# Substitutions in a minibinder against a Fibrella response regulator

The target is a LytR/AlgR family response regulator transcription factor from Fibrella, possibly represented here by a single domain.

Target sequence: MKRVPYKRGEQTFEPENVAYLIGESNYSHVHQVDGEVILSCRNLKWFEDQWPAFVRLHKSALINVNSIAYYATGESNRVVMTDNAELIIARRRVPEVFSLLAAKGITKKEDELAYDDSSSYM

Starting minibinder sequence: MKRFELVEKEDEDRLLVRAQAKDEEERIEIFKEARRAFLEKYGIGNLYAIFRKNGELEVYIED

Modelled complex:
């Protein structure tokens, strides 16, 4: 049996410091609130199971509700993070995500600045 | 290990690798190479890497 060459510590990144995670194959890109990115060998489900304040938007995106600037509807249904990242919500997840974000008091915006669709003729 | 060397006995929070990378793609490549090497040598594959703003990559053992 071989020993690990380094001591084990107590370092797991804290969920309070994570803004969102992006899945890539079996890896997760952990975007921190301070702008650093951590690449983890854990998949998104591993984090989702342990971090109740995080919401799955689709198979490759898991976000911290506390880092959301607003969510939007219109041509696409998406979440906009405080660092201005825009993340699409999977069509099948939209009702659940919108209901959860609304219950948390997160600002909703609609793309319909041009929505008056002026009606074809005007 | 071509792009990095193991940081033995450095002990700083289980730091295994420190390397400089020119962009995000290279950082990911170095990390995956390091993980493969550690998995082969020690049977340990739960690692994480921090991408520092100065272009450094630091690889640690993840609990």
């Amino acid at each position: 049996m071989k020993r690990v060459p380094y001591k084990r510590g107590e370092q797991t990144f804290e969920p309070e410091n994570v803004a969102y995670l992006i899945g890539e194959s079996n890896y997760s890109h952990v975007h921190q609130v301070d702008g650093e990115v951590i690449l983890s060998c854990r998949n998104l489900k591993w984090f989702e199971d342990q971090w109740p304040a995080f919401v799955r938007l689709h198979k490759s995106a898991l976000i911290n509700v506390n880092s959301i600037a607003y969510y939007a509807t219109g041509e696409s249904n998406r979440v906009v993070m405080t660092d201005n990242a825009e993340l699409i919500i999977a069509r099948r997840r939209v009702p659940e995500v919108f209901s959860l974000l609304a219950a948390k008091g997160i600002t909703k915006k609609e793309d319909e600045l041009a929505y008056d669709d002026s009606s074809s003729y005007m | 290990m071509k792009r990095f060397e193991l940081v033995e006995k450095e002990d700083e929070d289980r730091l295994l690798v420190r390397a400089q990378a020119k962009d995000e793609e290279e950082r990911i490549e170095i990390f995956k190479e390091a993980r493969r090497a550690f998995l082969e040598k020690y049977g340990i594959g739960n690692l994480y890497a921090i991408f520092r703003k100065n272009g450094e990559l630091e690889v640690y053992i993840e609990d």

All structures and effects described here are computed predictions, and none comes from a binding measurement.

## Round 1: Leu47→Pro

Leu47 lies in the binder's second strand. The model cannot place the starting design on the target with confidence, so the leucine has no known partner.

The substitution is predicted to be deleterious, and the starting sequence remains the working design. The variant's placement is also uncertain. Proline lacks an amide hydrogen and restricts the backbone, so it probably suits this strand poorly.

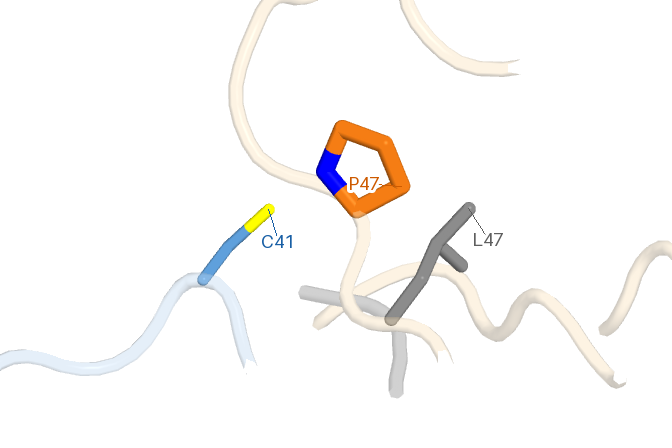
Leu47→Pro near target Cys41, with the old side chain in gray, the new one in orange and the target's residues in blue. These views use one predicted model apiece and draw its polar contacts as dashes; some don't hold up in repeat predictions, and the text doesn't count them.

## Round 2: Arg14→Thr/Lys32→Phe/Tyr42→Lys

Binder Arg14 is in the first helix, while Lys32 and Tyr42 are in the second. None has an established target contact.

Together the substitutions are predicted to be neutral, and they are not kept. No reliable binding arrangement emerges. The three may each matter little, or their effects may cancel.

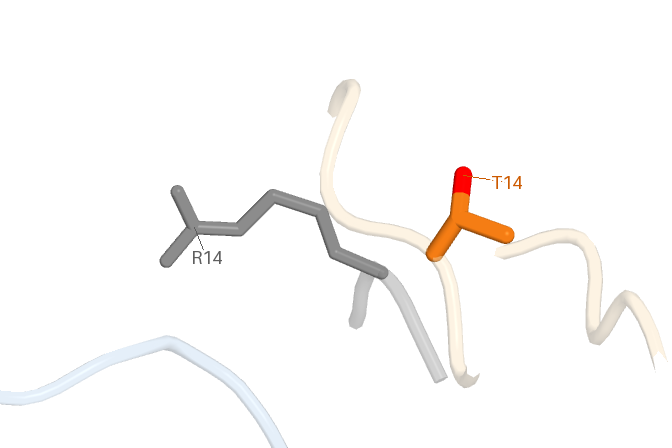
Arg14→Thr, with the old binder laid onto the new pose and no target residue close enough to draw.

## Round 3: Ile50→Asn

Ile50, in the binder's second strand, likewise has no contact that can be assigned.

With asparagine here, the binder is less likely to bind, by the model, so isoleucine stays. The complex remains poorly defined. Isoleucine is hydrophobic and favors strands, whereas asparagine is polar and more at home in turns, and either difference could account for the result.

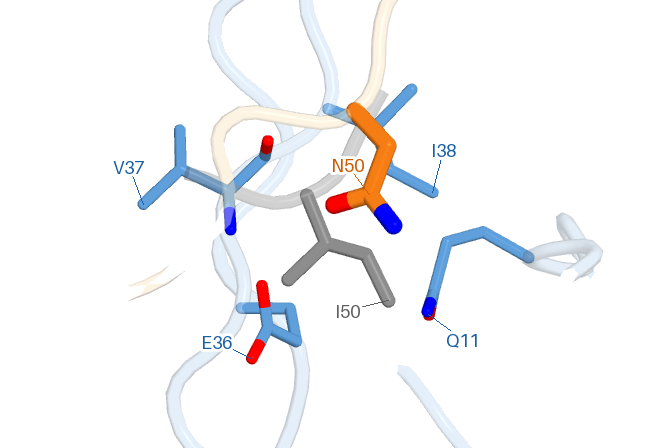
Ile50→Asn beside target Gln11, Glu36, Val37 and Ile38.

## Round 4: Tyr48→Glu

This substitution exchanges an aromatic ring in the binder's second strand for an acidic side chain. What Tyr48 touches is unknown at this stage.

The result is a predicted loss, and the working design is unchanged. Glu48 has no dependable contacts either. Giving up a broad packing surface for a charge that is costly to bury is a plausible cause.

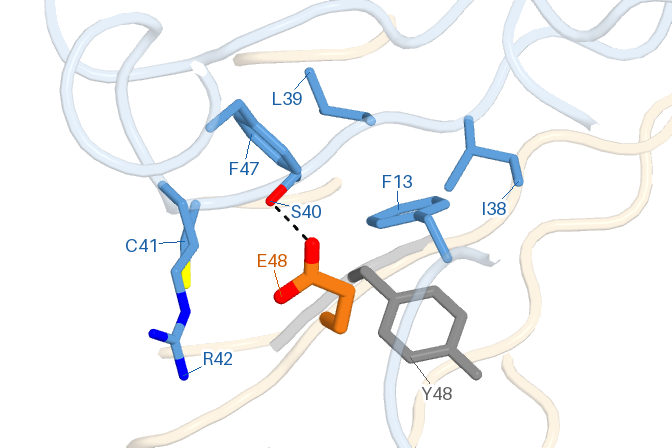
Tyr48→Glu among target residues including Phe13, Ile38, Ser40 and Arg42.

## Round 5: Asn46→His

Asn46 sits in the binder loop leading into the second strand, with no identified partner on the target.

Histidine makes essentially no predicted difference and is not adopted. The model still does not settle on a placement. Both side chains are polar and can form hydrogen bonds, which may make them similarly acceptable in a loop.

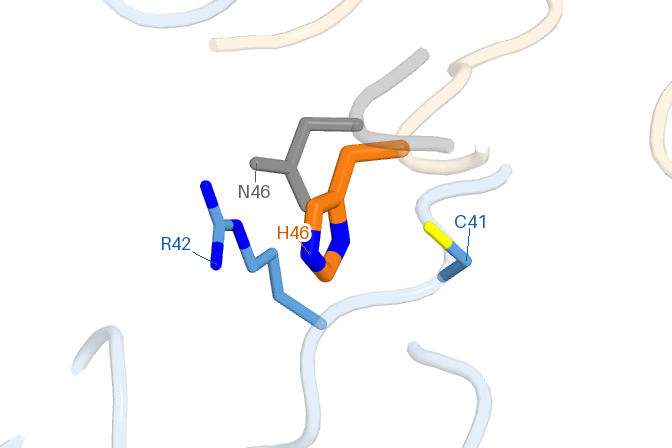
Asn46→His near target Cys41 and Arg42.

## Round 6: Glu62→Asp

Glu62 is the binder's penultimate residue, and its contacts are undetermined. Aspartate keeps the negative charge on a side chain one methylene shorter.

The substitution is predicted to be beneficial and enters the working design. The binder now has a defined position on the target, with Asp62 forming a salt bridge to Arg42 in a target loop. Since the charge is the same, the advantage probably lies in geometry: the shorter, less flexible side chain may hold its carboxylate where the arginine can meet it.

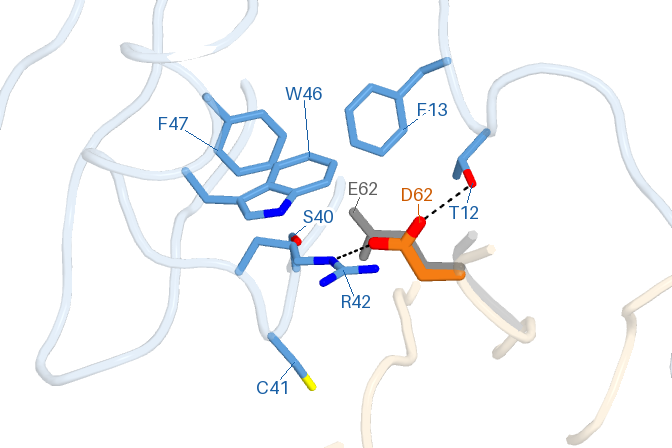
Glu62→Asp with target Arg42 and surrounding residues, including Thr12, Phe13 and Trp46.

## Round 7: Leu47→Gln

In the new working design, the backbone of binder Leu47 forms a hydrogen bond with the backbone of target Cys41. Glutamine offers a polar side chain of similar size.

A large predicted loss follows, and leucine is retained. The variant can no longer be placed reliably. Glutamine could make the same backbone bond, so that contact alone does not explain the result. Taken with the proline variant, it suggests that the position needs both a normal strand backbone and a hydrophobic side chain.

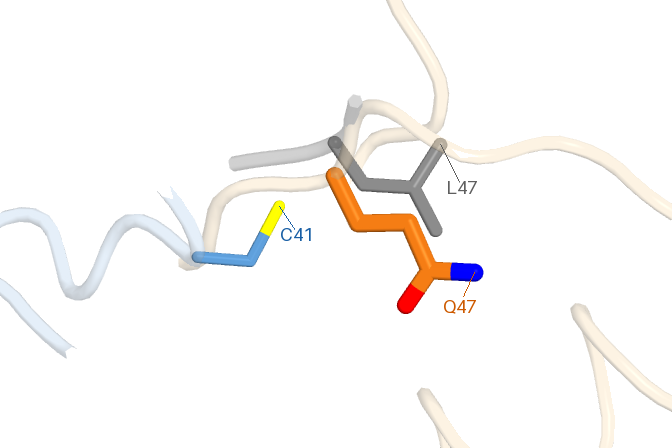
Leu47→Gln next to target Cys41.

## Round 8: Glu8→Leu/Ile50→Val/Lys53→Tyr

Binder Glu8, in the first strand, has no persistent contact with the target. Ile50 packs against target Ile38, and Lys53, in the loop after the second strand, just grazes target Asp34.

This combination is predicted to destabilize the complex and is discarded. The binder's position becomes uncertain again. Valine may be too short to preserve the packing with Ile38, which would agree with the earlier loss on replacing Ile50, but the other two substitutions could equally be responsible.

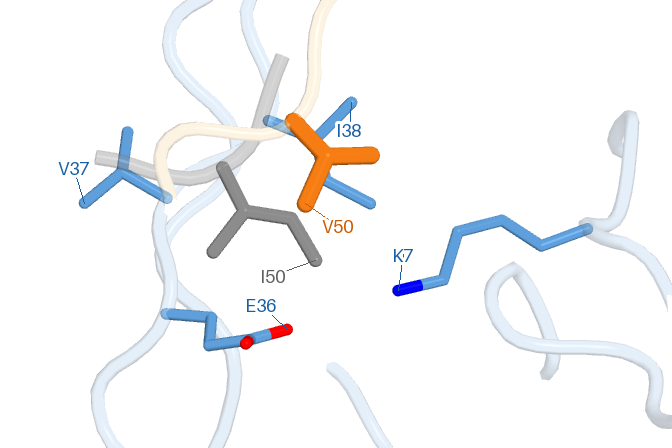
Ile50→Val alongside target Lys7, Glu36, Val37 and Ile38.

## Round 9: Asp63→Gln

Asp63, the binder's last residue, makes only glancing contact with target Arg8, Gly9 and Thr12. Glutamine is longer and has no side-chain charge.

By the model, this variant is more likely to bind, and it becomes the working design. The binder shifts, and Gln63 packs against target Pro5 and Arg8. Elsewhere, binder Arg35 gains contact with target Tyr27, while binder Asn46 loses its packing with target Arg42. A longer, neutral side chain may lie more comfortably against the target's N-terminal segment, although the benefit could also come from the overall repositioning.

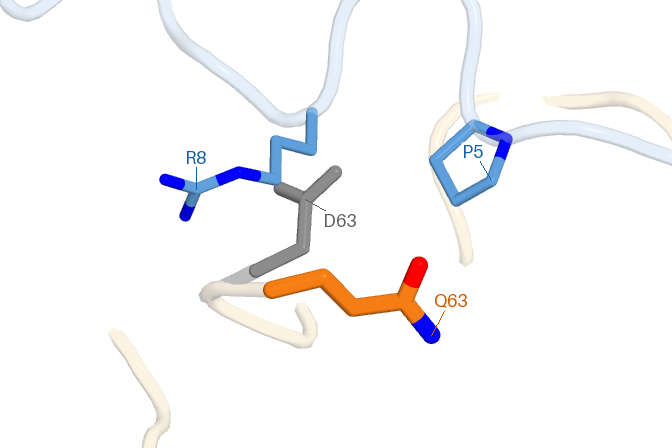
Asp63→Gln with target Pro5 and Arg8, the old binder laid onto the new pose.

## Round 10: Arg35→Lys

From the binder's second helix, Arg35 rests against target Tyr27 and Cys41. Lysine preserves its positive charge.

The substitution is predicted to be strongly deleterious, so Arg35 stays. With lysine, the model no longer finds a convincing complex. Charge alone appears insufficient here. Arginine's flat guanidinium group can lie against an aromatic ring and reaches farther than lysine's amine, so shape and length are the likely requirements.

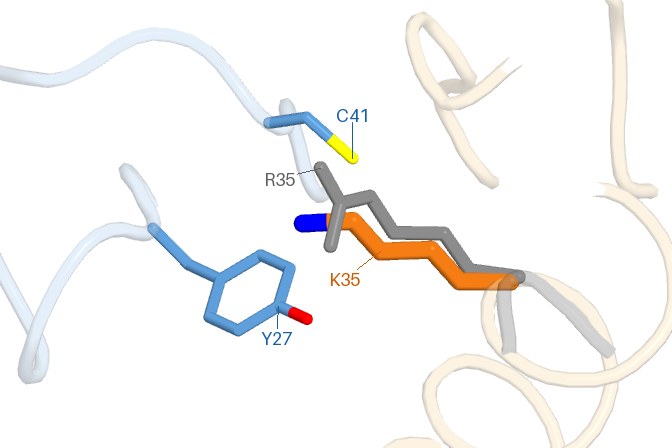
Arg35→Lys near target Tyr27 and Cys41, the variant laid onto the earlier design's pose.

## Round 11: Asp11→Ala

Asp11 lies near the start of the binder's first helix and makes no lasting target contact.

Alanine brings a predicted loss and is not carried forward. Ala11 only brushes target Arg3, and the contacts do not explain the outcome. The aspartate might support the start of the helix or provide long-range attraction to the target's basic N-terminus.

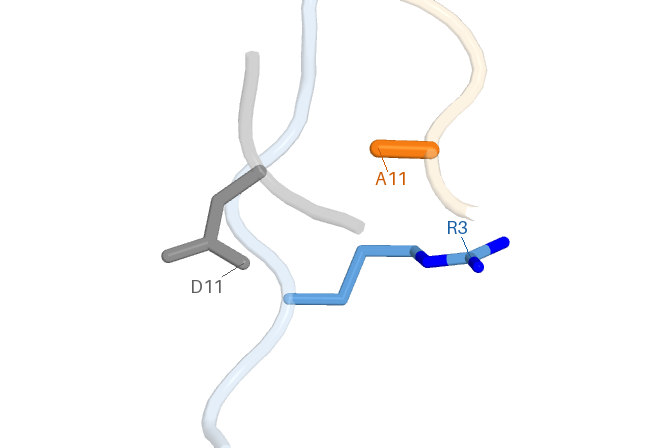
Asp11→Ala near target Arg3, the old binder laid onto the new pose.

## Round 12: Arg14→Tyr

Arg14, also in the binder's first helix, packs against target Pro5. Tyrosine replaces its flexible, charged side chain with an aromatic one.

The change is predicted to destabilize the complex, and the working design keeps arginine. Yet Tyr14 touches both Val4 and Pro5 of the target, while binder Ile61 gains packing with target Val4 and binder Gln63 with target Tyr6. The cause is not apparent from these contacts, a reminder that a more extensive interface need not be more favorable.

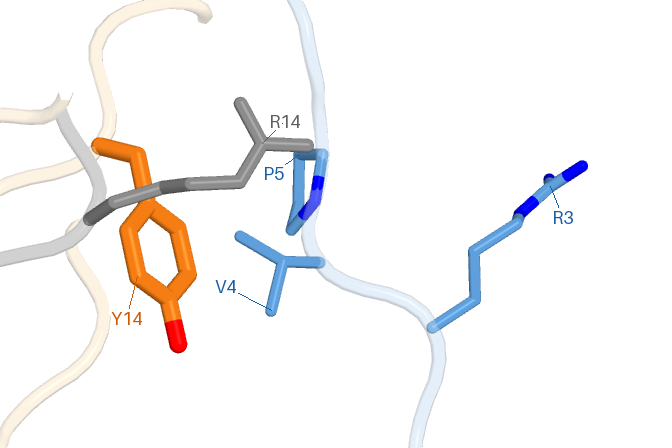
Arg14→Tyr beside target Arg3, Val4 and Pro5.

## Round 13: Ala34→Val

Ala34 belongs to the binder's second helix and does not consistently touch the target.

Valine is predicted to be neutral and is not taken up. It makes no regular target contact either, which probably explains the tolerance. The salt bridge between binder Lys32 and target Glu24 disappears, suggesting that this pair contributes little in the working design.

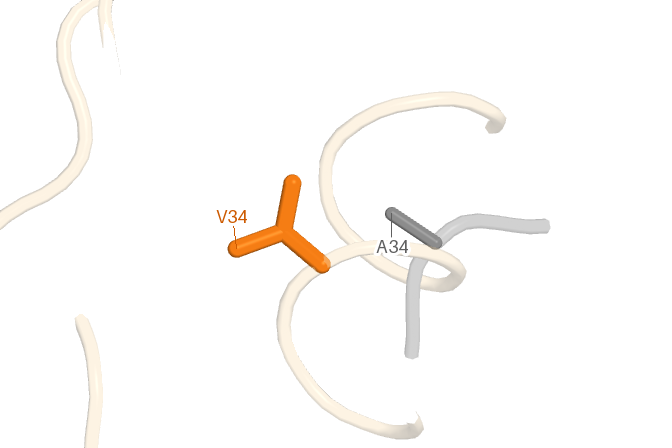
Ala34→Val, with no target residue close enough to draw.

## Round 14: Val17→Ser/Ala21→Asn/Phe51→Leu

Neither Val17, in the binder's first helix, nor Ala21, in the following loop, has a stable target contact. Phe51, in the second strand, forms a backbone hydrogen bond with target Val37 and packs against target Val37 and Leu39.

The combination gives a large predicted gain, and all three substitutions join the working design. Ser17 and Asn21 still have no steady target partner. Leu51 keeps the hydrogen bond and packing with Val37 but no longer packs against Leu39.

The binder also shifts. Its Glu5 and Val7 form backbone hydrogen bonds with target Tyr6 and Val4, respectively, and its Leu6 packs against target Pro5. The backbone bond between binder Leu47 and target Cys41 is lost. The new strand-like pairing with the target's N-terminus plausibly underlies the gain. The smaller leucine may allow it, or the other substitutions may adjust the binder's fold, but their contributions cannot be separated.

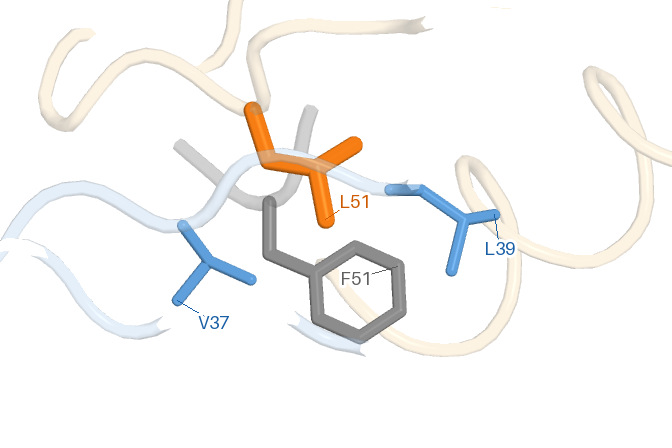
Phe51→Leu with target Val37 and Leu39.

## Round 15: Ala49→Val

Ala49, in the binder's second strand, makes a backbone hydrogen bond with target Leu39. Valine adds a branch close to the main chain.

The binder becomes much less likely to bind, by the model, and alanine is kept. No well-defined complex remains. Valine normally suits strands, so the likely problem is space: its extra methyl groups may crowd the region where the two backbones meet.

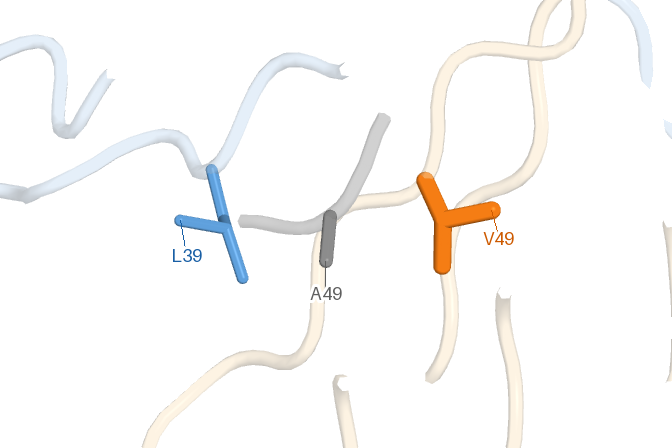
Ala49→Val next to target Leu39, the variant laid onto the earlier design's pose.

## Round 16: Leu6→Thr/Arg35→Gly/Tyr48→Phe

Binder Leu6, in the first strand, packs against target Pro5, and binder Arg35 against target Cys41. Binder Tyr48 contacts target Gly9, Phe13 and Ile38 and forms a hydrogen bond to the backbone of target Glu10.

The set is predicted to be strongly deleterious, leaving the working design as it was. The variant has no reliable placement. Threonine offers less hydrophobic surface, glycine removes a side chain and tends to weaken helices, and phenylalanine lacks tyrosine's hydroxyl. Earlier losses at positions 35 and 48 make both suspect, but no single substitution can be blamed.

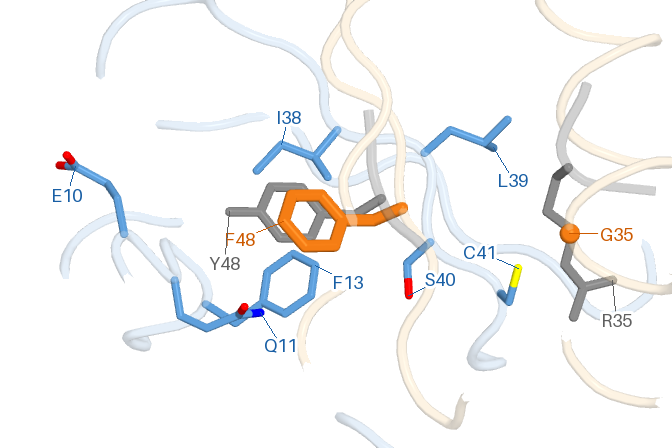
Tyr48→Phe and Arg35→Gly among target residues including Glu10, Phe13, Ile38 and Cys41.

## The final design

The best design is the one from round 14, carrying Val17→Ser/Ala21→Asn/Phe51→Leu/Glu62→Asp/Asp63→Gln. It is far more likely to bind than the starting sequence, by the model, and its interface is predicted with confidence.

Final sequence: MKRFELVEKEDEDRLLSRAQNKDEEERIEIFKEARRAFLEKYGIGNLYAILRKNGELEVYIDQ

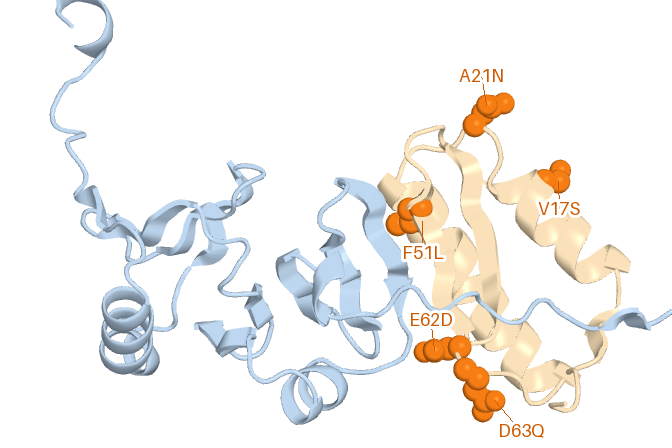
The whole final complex, with the target in pale blue, the binder in pale orange and side chains that differ from the start as orange spheres.

## What this target wants from a binder

The predictions favor backbone pairing along two stretches of the target. Binder Ala49 and Leu51 pair with the target strand at Leu39 and Val37. Binder Glu5, Val7, Val59 and Ile61 hydrogen-bond with the target's N-terminal segment, from Val4 to Gly9.

Around this framework, the modelled complex calls for a small side chain at binder position 49 and hydrophobic ones at 47, 50 and 51. Leu47 joins Phe38 and several other binder residues around target Tyr6, while binder Ile28 and Phe31 cover target Leu39. Tyrosine suits position 48, supplying both packing and a hydrogen bond. Arginine is preferred to lysine at 35, near target Cys41, and aspartate to glutamate at 62, opposite target Arg42. Glutamine is favored over aspartate at 63, although it has no clear contact in the final complex.

The predictions argue against proline or glutamine at 47, an acid at 48, added bulk at 49 and asparagine at 50. They also disfavor alanine at 11 and tyrosine at 14, for reasons the contacts leave open. Even substitutions that look conservative deserve caution, because the fit to this target appears to depend on side-chain length and shape as well as charge.